# Side-chain replacements in an antibody Fv designed against a bacterial endonuclease

The target is an endonuclease from Bacteria candidate phyla, possibly a single domain of it: MYYVYILRSGSNNKYYIGYTSDLNQRIKSHNSGRNKSTKVGIPWKVVHNEQFEDKKSAWLREKQIKDYKGGEAFKKLINGGVA

The starting Fv is: VH: EVQLLESGGGLVQPGGSLRLSCAASGFTFSDYSMNWVRQAPGKGLEWVSSIQAYSGYAYYADSLKGRFTISRDNSKNTLYLQMNSLRAEDTAVYYCARQQRQSLDIWGQGTLVTVSS VL: QSVLTQPPSASGTPGQRVTISCTGTSSDILIYNYLSWYQQLPGTAPKLLIYGDNERPSGVPNRFSGSKSGTSASLAISGLRSEDFADYYCGTWDNILNRRVFGGGTRLEIK

Computed backbone of the complex, before any changes:
């Protein structure tokens, strides 16, 4: 069981993309202040998640979402294509 | 122009089965996770099931205990709910809803399912 | 037993401001997840009123506002009108249990 997730910072509105086998634990970790790359953006909230049965599918999806580079495909994903 | 239209509701005896459909129009259906939410007469909203857009992964309320199956056909812009082993407590209006940013931003008008002998 | 608790009713008179609360039974559910509010007018389907804790969809008047702090959230309706007679539900996705949850709903009466 694997998750691809997108977080939004409550303090600076930046996004973070990751994947994990334990989403609850990972969200708590990002909000604990122990992760250097996400510390300044606490608190983090989940805006999107996708679940996969295998690690490779989740890893490929995370890479695909990161390759959107915050463009229109990314905006569509987190906003659900709202007109 | 964005619309969801449920169908397939009706009167069914306990132990019976029904398949609900939700026809989507006015948006790219395959981009959105979809949900079923029900409301028994005089009661509040109760989430039934969700299906994710990309992965196709499905989630169910624990109260269903494997009796219901959510599915979608992106080529037909249609969401389905297969309901088996129906019980009186399943009597409700069933809503189809589009998901955006973890919220349900577009709802259909609902279809009534009545489970009664 | 709802993990989101709302008062069963609220009331006000035209022009007043009312608030409807939504409280999580677990601190994690509202802290890490966005909350939405839904309005259900009599005999109709629910409608998204507030998303992202405090954002309004296009077409929702600015007299509707949401706020959230810790395990508690509020929907405020200012300039109350007779058409605001409805049931109001808070809702969120619970990432721990992988389920969507709604509050029990609040019936708003306009006197």

The site spans a helix bearing target Asn24 to Asn31, strand residues from Trp44 to Phe52, and the C-terminal stretch from Lys76 to Ala83. Numbering is sequential along each chain; antibody residues are marked heavy or light, and all others are the target's. Every structure and binding effect described here is predicted by computation, not measured.

## 1. Heavy 32 and 57

With asparagine in place of heavy Tyr32 and phenylalanine in place of heavy Tyr57, predicted affinity rises. The asparagine gives up hydrogen bonds to the Gly81 and Val82 backbone, and the phenylalanine rests on Gln51 without bonding to it. These losses do not explain the gain. The variant becomes the parent.

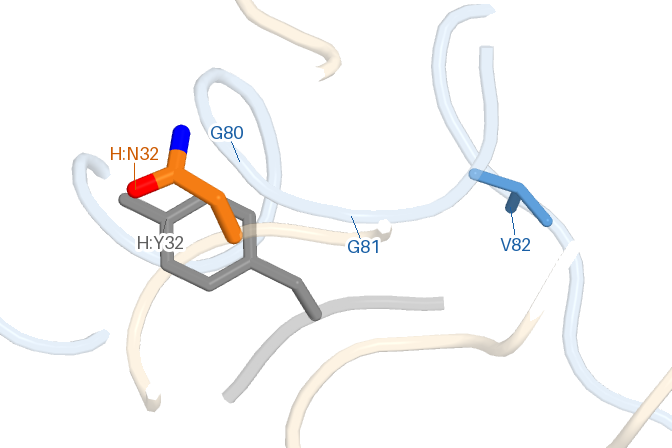
Asparagine in place of heavy Tyr32 near Gly80, Gly81 and Val82, with the old side chain gray, the new orange and the target blue. Throughout, dashed lines are the polar contacts of just the one model drawn; the text counts only contacts that most of the models share.

## 2. Heavy 57, 59 and 100

Tyrosine in place of heavy Phe57, glutamine in place of heavy Tyr59 and glycine in place of heavy Gln100 are together predicted to be beneficial. The restored tyrosine regains Met1, and the glutamine hydrogen-bonds to Gln51, which its predecessor only grazed. This may outweigh glycine's loss of packing against Asn79. All three are carried forward.

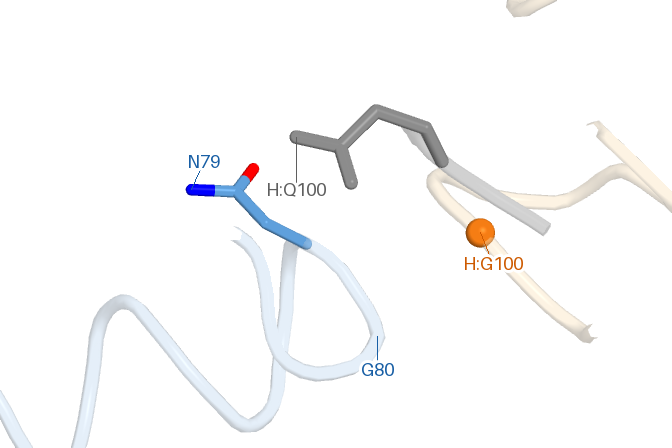
Glycine in place of heavy Gln100, beside Asn79 and Gly80.

## 3. Heavy 52, 57 and 59

With glutamate in place of heavy Gln52, phenylalanine in place of heavy Tyr57 and tyrosine in place of heavy Gln59, predicted affinity falls sharply. Hydrogen bonds to Asn49 and Gln51 disappear, and heavy 52 and 59 now lie near Val82. The loop appears to leave the strand, perhaps repelled by Glu50.

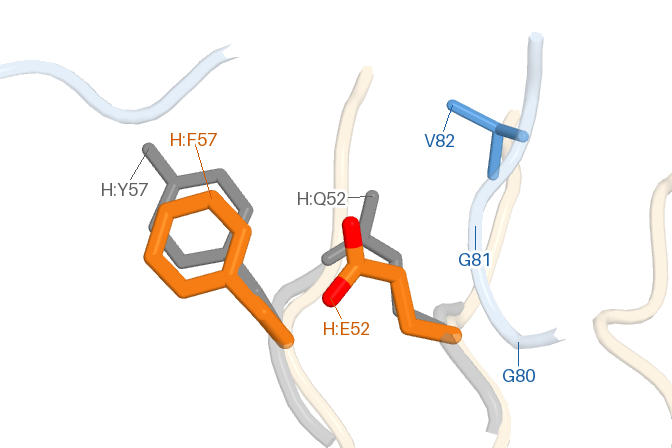
Glutamate in place of heavy Gln52 and phenylalanine in place of heavy Tyr57, with Gly80 to Val82 and the parent overlaid on the new pose.

## 4. Light 28, 34 and 96

Serine in place of light Asp28, threonine in place of light Tyr34 and asparagine in place of light Ile96 decrease predicted affinity. The Lys28 salt bridge goes, and threonine reaches Lys45 but not Val46 or Val47. The asparagine's hydrogen bond to Asn24 apparently cannot compensate.

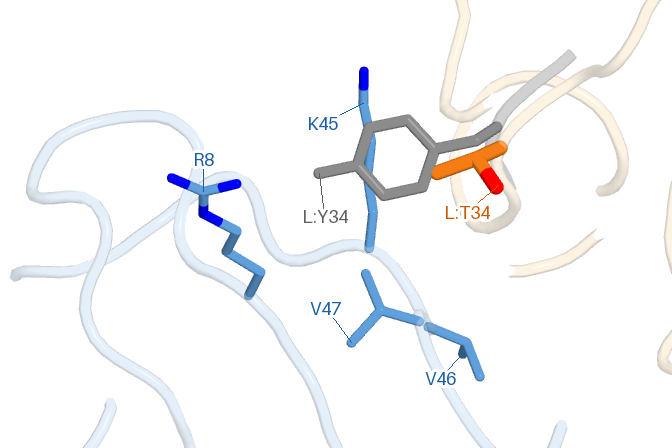
Threonine in place of light Tyr34, with Arg8 and Lys45 to Val47.

## 5. Heavy 57 and light 32

A variant with aspartate in place of heavy Tyr57 and phenylalanine in place of light Tyr32 is far less likely to bind, by the model. Aspartate forfeits the ring's packing against Met1 and Gln51, while phenylalanine keeps Ile27 and Lys28 but loses Asn31. Either loss could matter, and the parent stands.

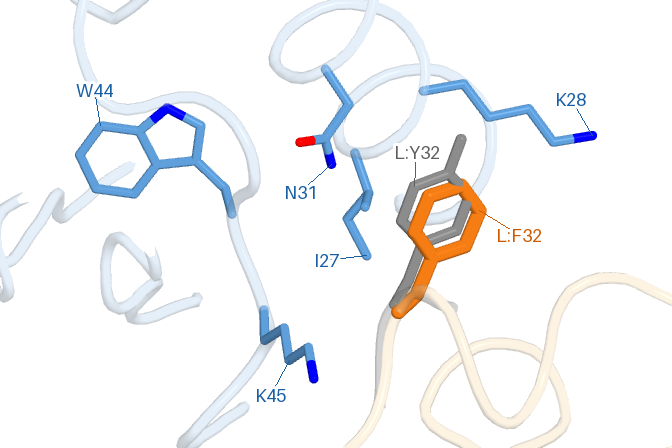
Phenylalanine in place of light Tyr32, near Ile27, Lys28 and Asn31.

## 6. Heavy 30 and 104, light 95

With alanine in place of heavy Ser30, phenylalanine in place of heavy Leu104 and tyrosine in place of light Asn95, predicted affinity increases. Neither heavy position makes lasting target contact, before or after. The tyrosine covers Asn24 as well as Ile27, and elsewhere heavy Gly100 gains a backbone hydrogen bond with Gly81. Broader coverage of the helix plausibly helps, though no replacement is tested alone. This variant is the new parent.

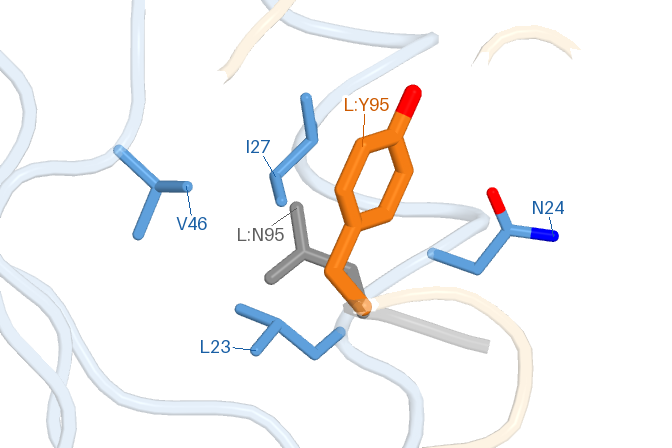
Tyrosine in place of light Asn95, with Leu23, Asn24, Ile27 and Val46.

## 7. Heavy 54 and light 95

Asparagine in place of heavy Tyr54 with isoleucine in place of light Tyr95 is predicted to be strongly deleterious. The asparagine bonds to Glu50 but abandons Phe52, Arg61 and Gln64; the isoleucine retains only Ile27. Both seem too small to span what the rings covered.

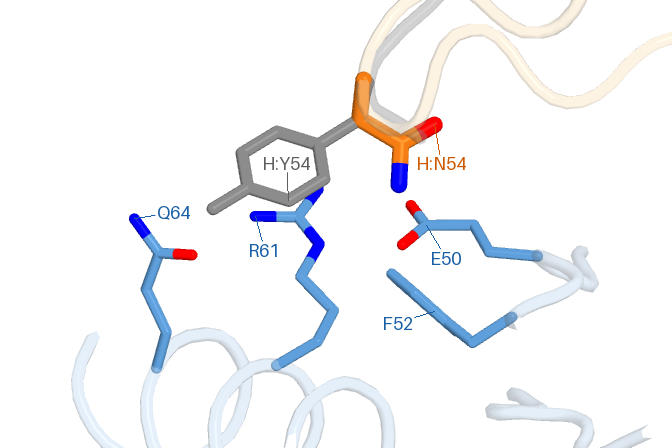
Asparagine in place of heavy Tyr54, among Glu50, Phe52, Arg61 and Gln64.

## 8. Heavy 32 and 102, light 95

Given tyrosine in place of heavy Asn32, leucine in place of heavy Gln102 and serine in place of light Tyr95, predicted affinity falls steeply. The tyrosine recovers contact with Gly80 and Gly81. Leucine, however, keeps only packing against Val47, losing hydrogen bonds to the Val47 and Gly81 backbone, and serine leaves the helix for Val46.

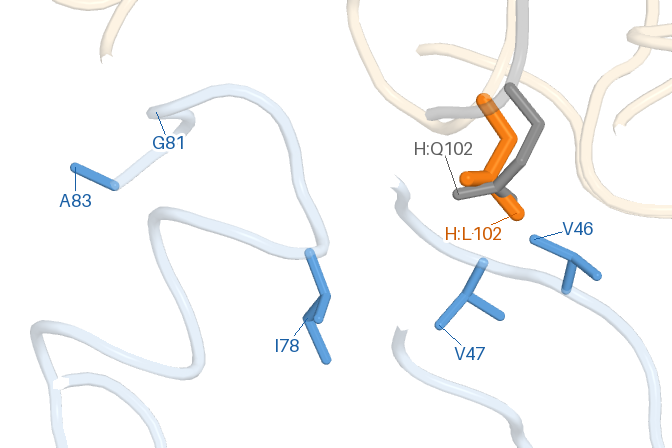
Leucine in place of heavy Gln102, near Val47, Gly81 and Ala83.

## 9. Heavy 99 and light 95

Aspartate in place of heavy Gln99 and serine in place of light Tyr95 make binding less likely, by the model. The glutamine bonded to the Gly81 backbone and lay against Val82, whereas the shorter aspartate merely brushes Gly80. Serine scarcely reaches Asn24 and Ile27, so both chains lose contact.

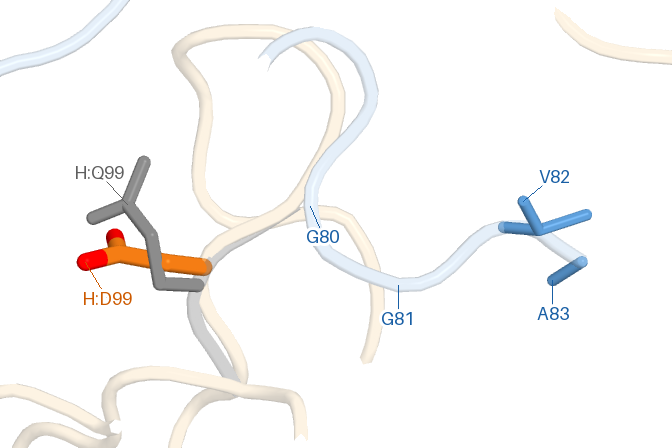
Aspartate in place of heavy Gln99, beside Gly80 to Ala83.

## 10. Heavy 100, light 32 and 98

With leucine in place of heavy Gly100, aspartate in place of light Tyr32 and threonine in place of light Asn98, predicted affinity decreases greatly. Leucine meets Asn79 but loses the backbone bond with Gly81. Aspartate bonds to Asn31 yet no longer covers Ile27, and threonine drops the hydrogen bonds to Tyr3 and Gln51.

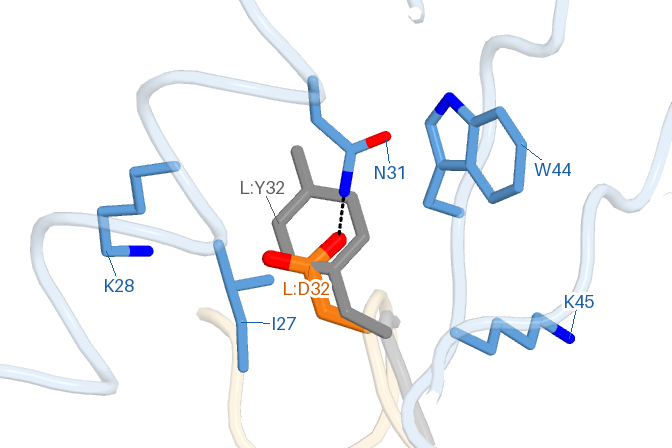
Aspartate in place of light Tyr32, near Ile27, Lys28 and Asn31.

## 11. Heavy 59, light 31 and 98

Tyrosine in place of both heavy Gln59 and light Ile31, with isoleucine in place of light Asn98, is predicted to be highly deleterious. Light Tyr31 gains contact with Pro43, but heavy 59 and light 98 stop bonding to Gln51, and isoleucine can only lean on Tyr3. This patch probably prefers amide partners.

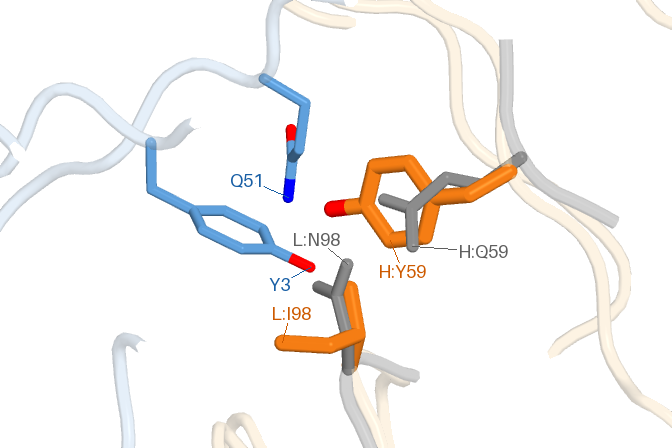
Isoleucine in place of light Asn98 and tyrosine in place of heavy Gln59, with Tyr3 and Gln51.

## 12. Heavy 32 and 100, light 32

Leucine in place of heavy Asn32, alanine in place of heavy Gly100 and valine in place of light Tyr32 lower predicted affinity markedly. Leucine adds packing against Gly80 and Gly81, but alanine loses the Gly81 backbone bond and valine loses Asn31. Even a methyl group at heavy 100 may disturb the fit against the target's tail.

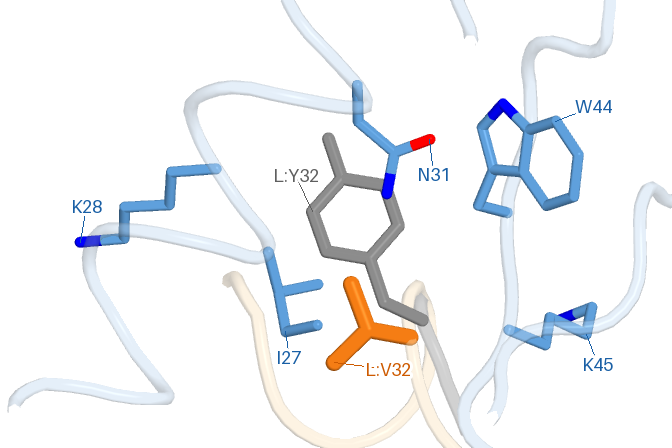
Valine in place of light Tyr32, near Ile27, Lys28 and Asn31.

## 13. Heavy 33 and 54

With aspartate in place of heavy Ser33 and arginine in place of heavy Tyr54, the Fv is much less likely to bind, by the model. Arginine loses Phe52 and Gln64 and sits against Arg61, where repulsion is probable. Aspartate lacks even the serine's faint contact with Val82.

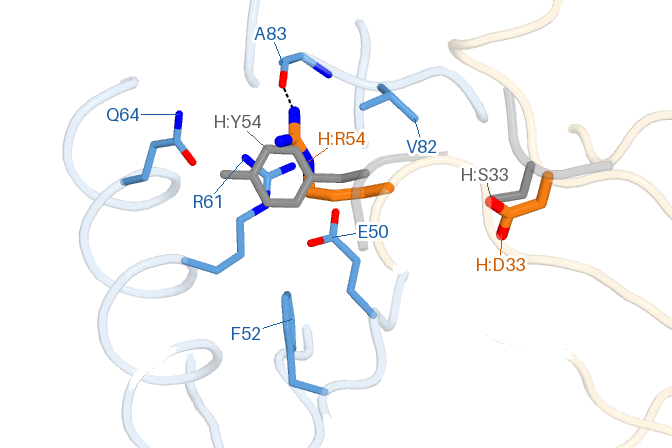
Arginine in place of heavy Tyr54 and aspartate in place of heavy Ser33, with Phe52, Arg61, Gln64 and Val82.

## 14. Heavy 31, light 32 and 33

Glycine in place of heavy Asp31, tryptophan in place of light Tyr32 and lysine in place of light Asn33 bring a large fall in predicted affinity. The complex cannot be modelled reliably, so the new contacts are unknown. Glycine cannot keep the Lys76 salt bridge, but the cause remains open.

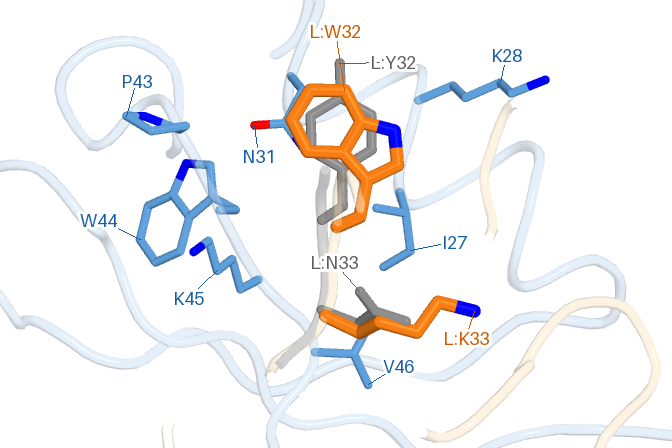
Tryptophan in place of light Tyr32 and lysine in place of light Asn33, with Ile27, Asn31, Lys45 and Val46.

## 15. Heavy 32 and 54, light 31

Aspartate in place of both heavy Asn32 and light Ile31, with glutamate in place of heavy Tyr54, is predicted to be severely deleterious. Glutamate leaves Phe52, Arg61 and Gln64 for a salt bridge with Lys76, and neither aspartate finds a firm partner. The Fv shifts, and heavy Gln52 loses its bonds to Asn49 and Gln51.

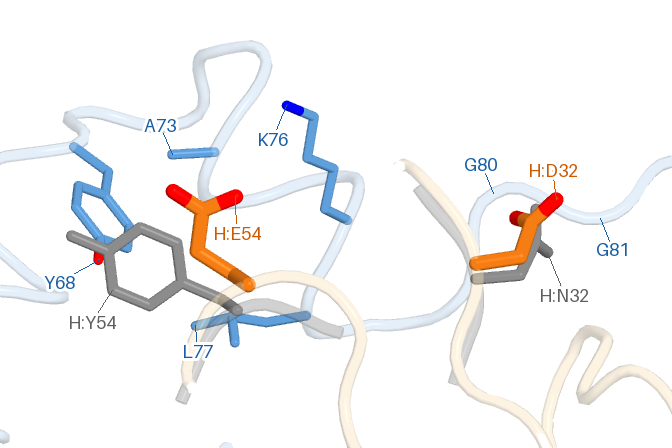
Glutamate in place of heavy Tyr54 and aspartate in place of heavy Asn32, with Lys76 and Gly80 and the parent overlaid on the new pose.

## The resulting design and its interface

Variant 6 is the best overall, with predicted affinity far above the start and a confidently modelled interface. It differs from the start by heavy Ala30, Asn32, Gln59, Gly100 and Phe104, and light Tyr95.

Its sequence is: VH: EVQLLESGGGLVQPGGSLRLSCAASGFTFADNSMNWVRQAPGKGLEWVSSIQAYSGYAQYADSLKGRFTISRDNSKNTLYLQMNSLRAEDTAVYYCARQGRQSFDIWGQGTLVTVSS VL: QSVLTQPPSASGTPGQRVTISCTGTSSDILIYNYLSWYQQLPGTAPKLLIYGDNERPSGVPNRFSGSKSGTSASLAISGLRSEDFADYYCGTWDYILNRRVFGGGTRLEIK

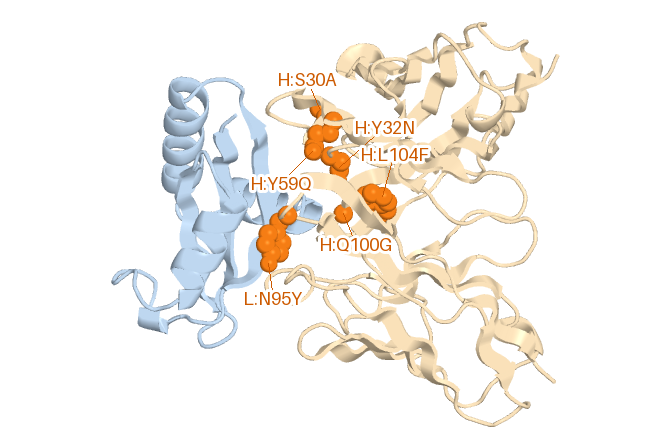
The final complex, with the target pale blue, the Fv pale orange and side chains that differ from the start as orange spheres.

Because replacements always come in groups, single-position preferences are inferences. The predictions favor tyrosines on the broad surfaces: heavy 54 against Phe52 and Arg61, heavy 57 against Met1 and Gln51, and light 32, 34 and 95 across the helix and neighboring strand. They favor neutral amides at heavy 52, 59, 99 and 102 and light 98, which hydrogen-bond to the strand and tail, and glycine at heavy 100, where the backbones meet. Aspartates at heavy 31, light 28 and light 53 pair with Lys76, Lys28 and Lys45, respectively.

The predictions disfavor variants that exchange those rings for small side chains, make those amides hydrophobic or acidic, enlarge heavy Gly100, or put either charge at heavy 54.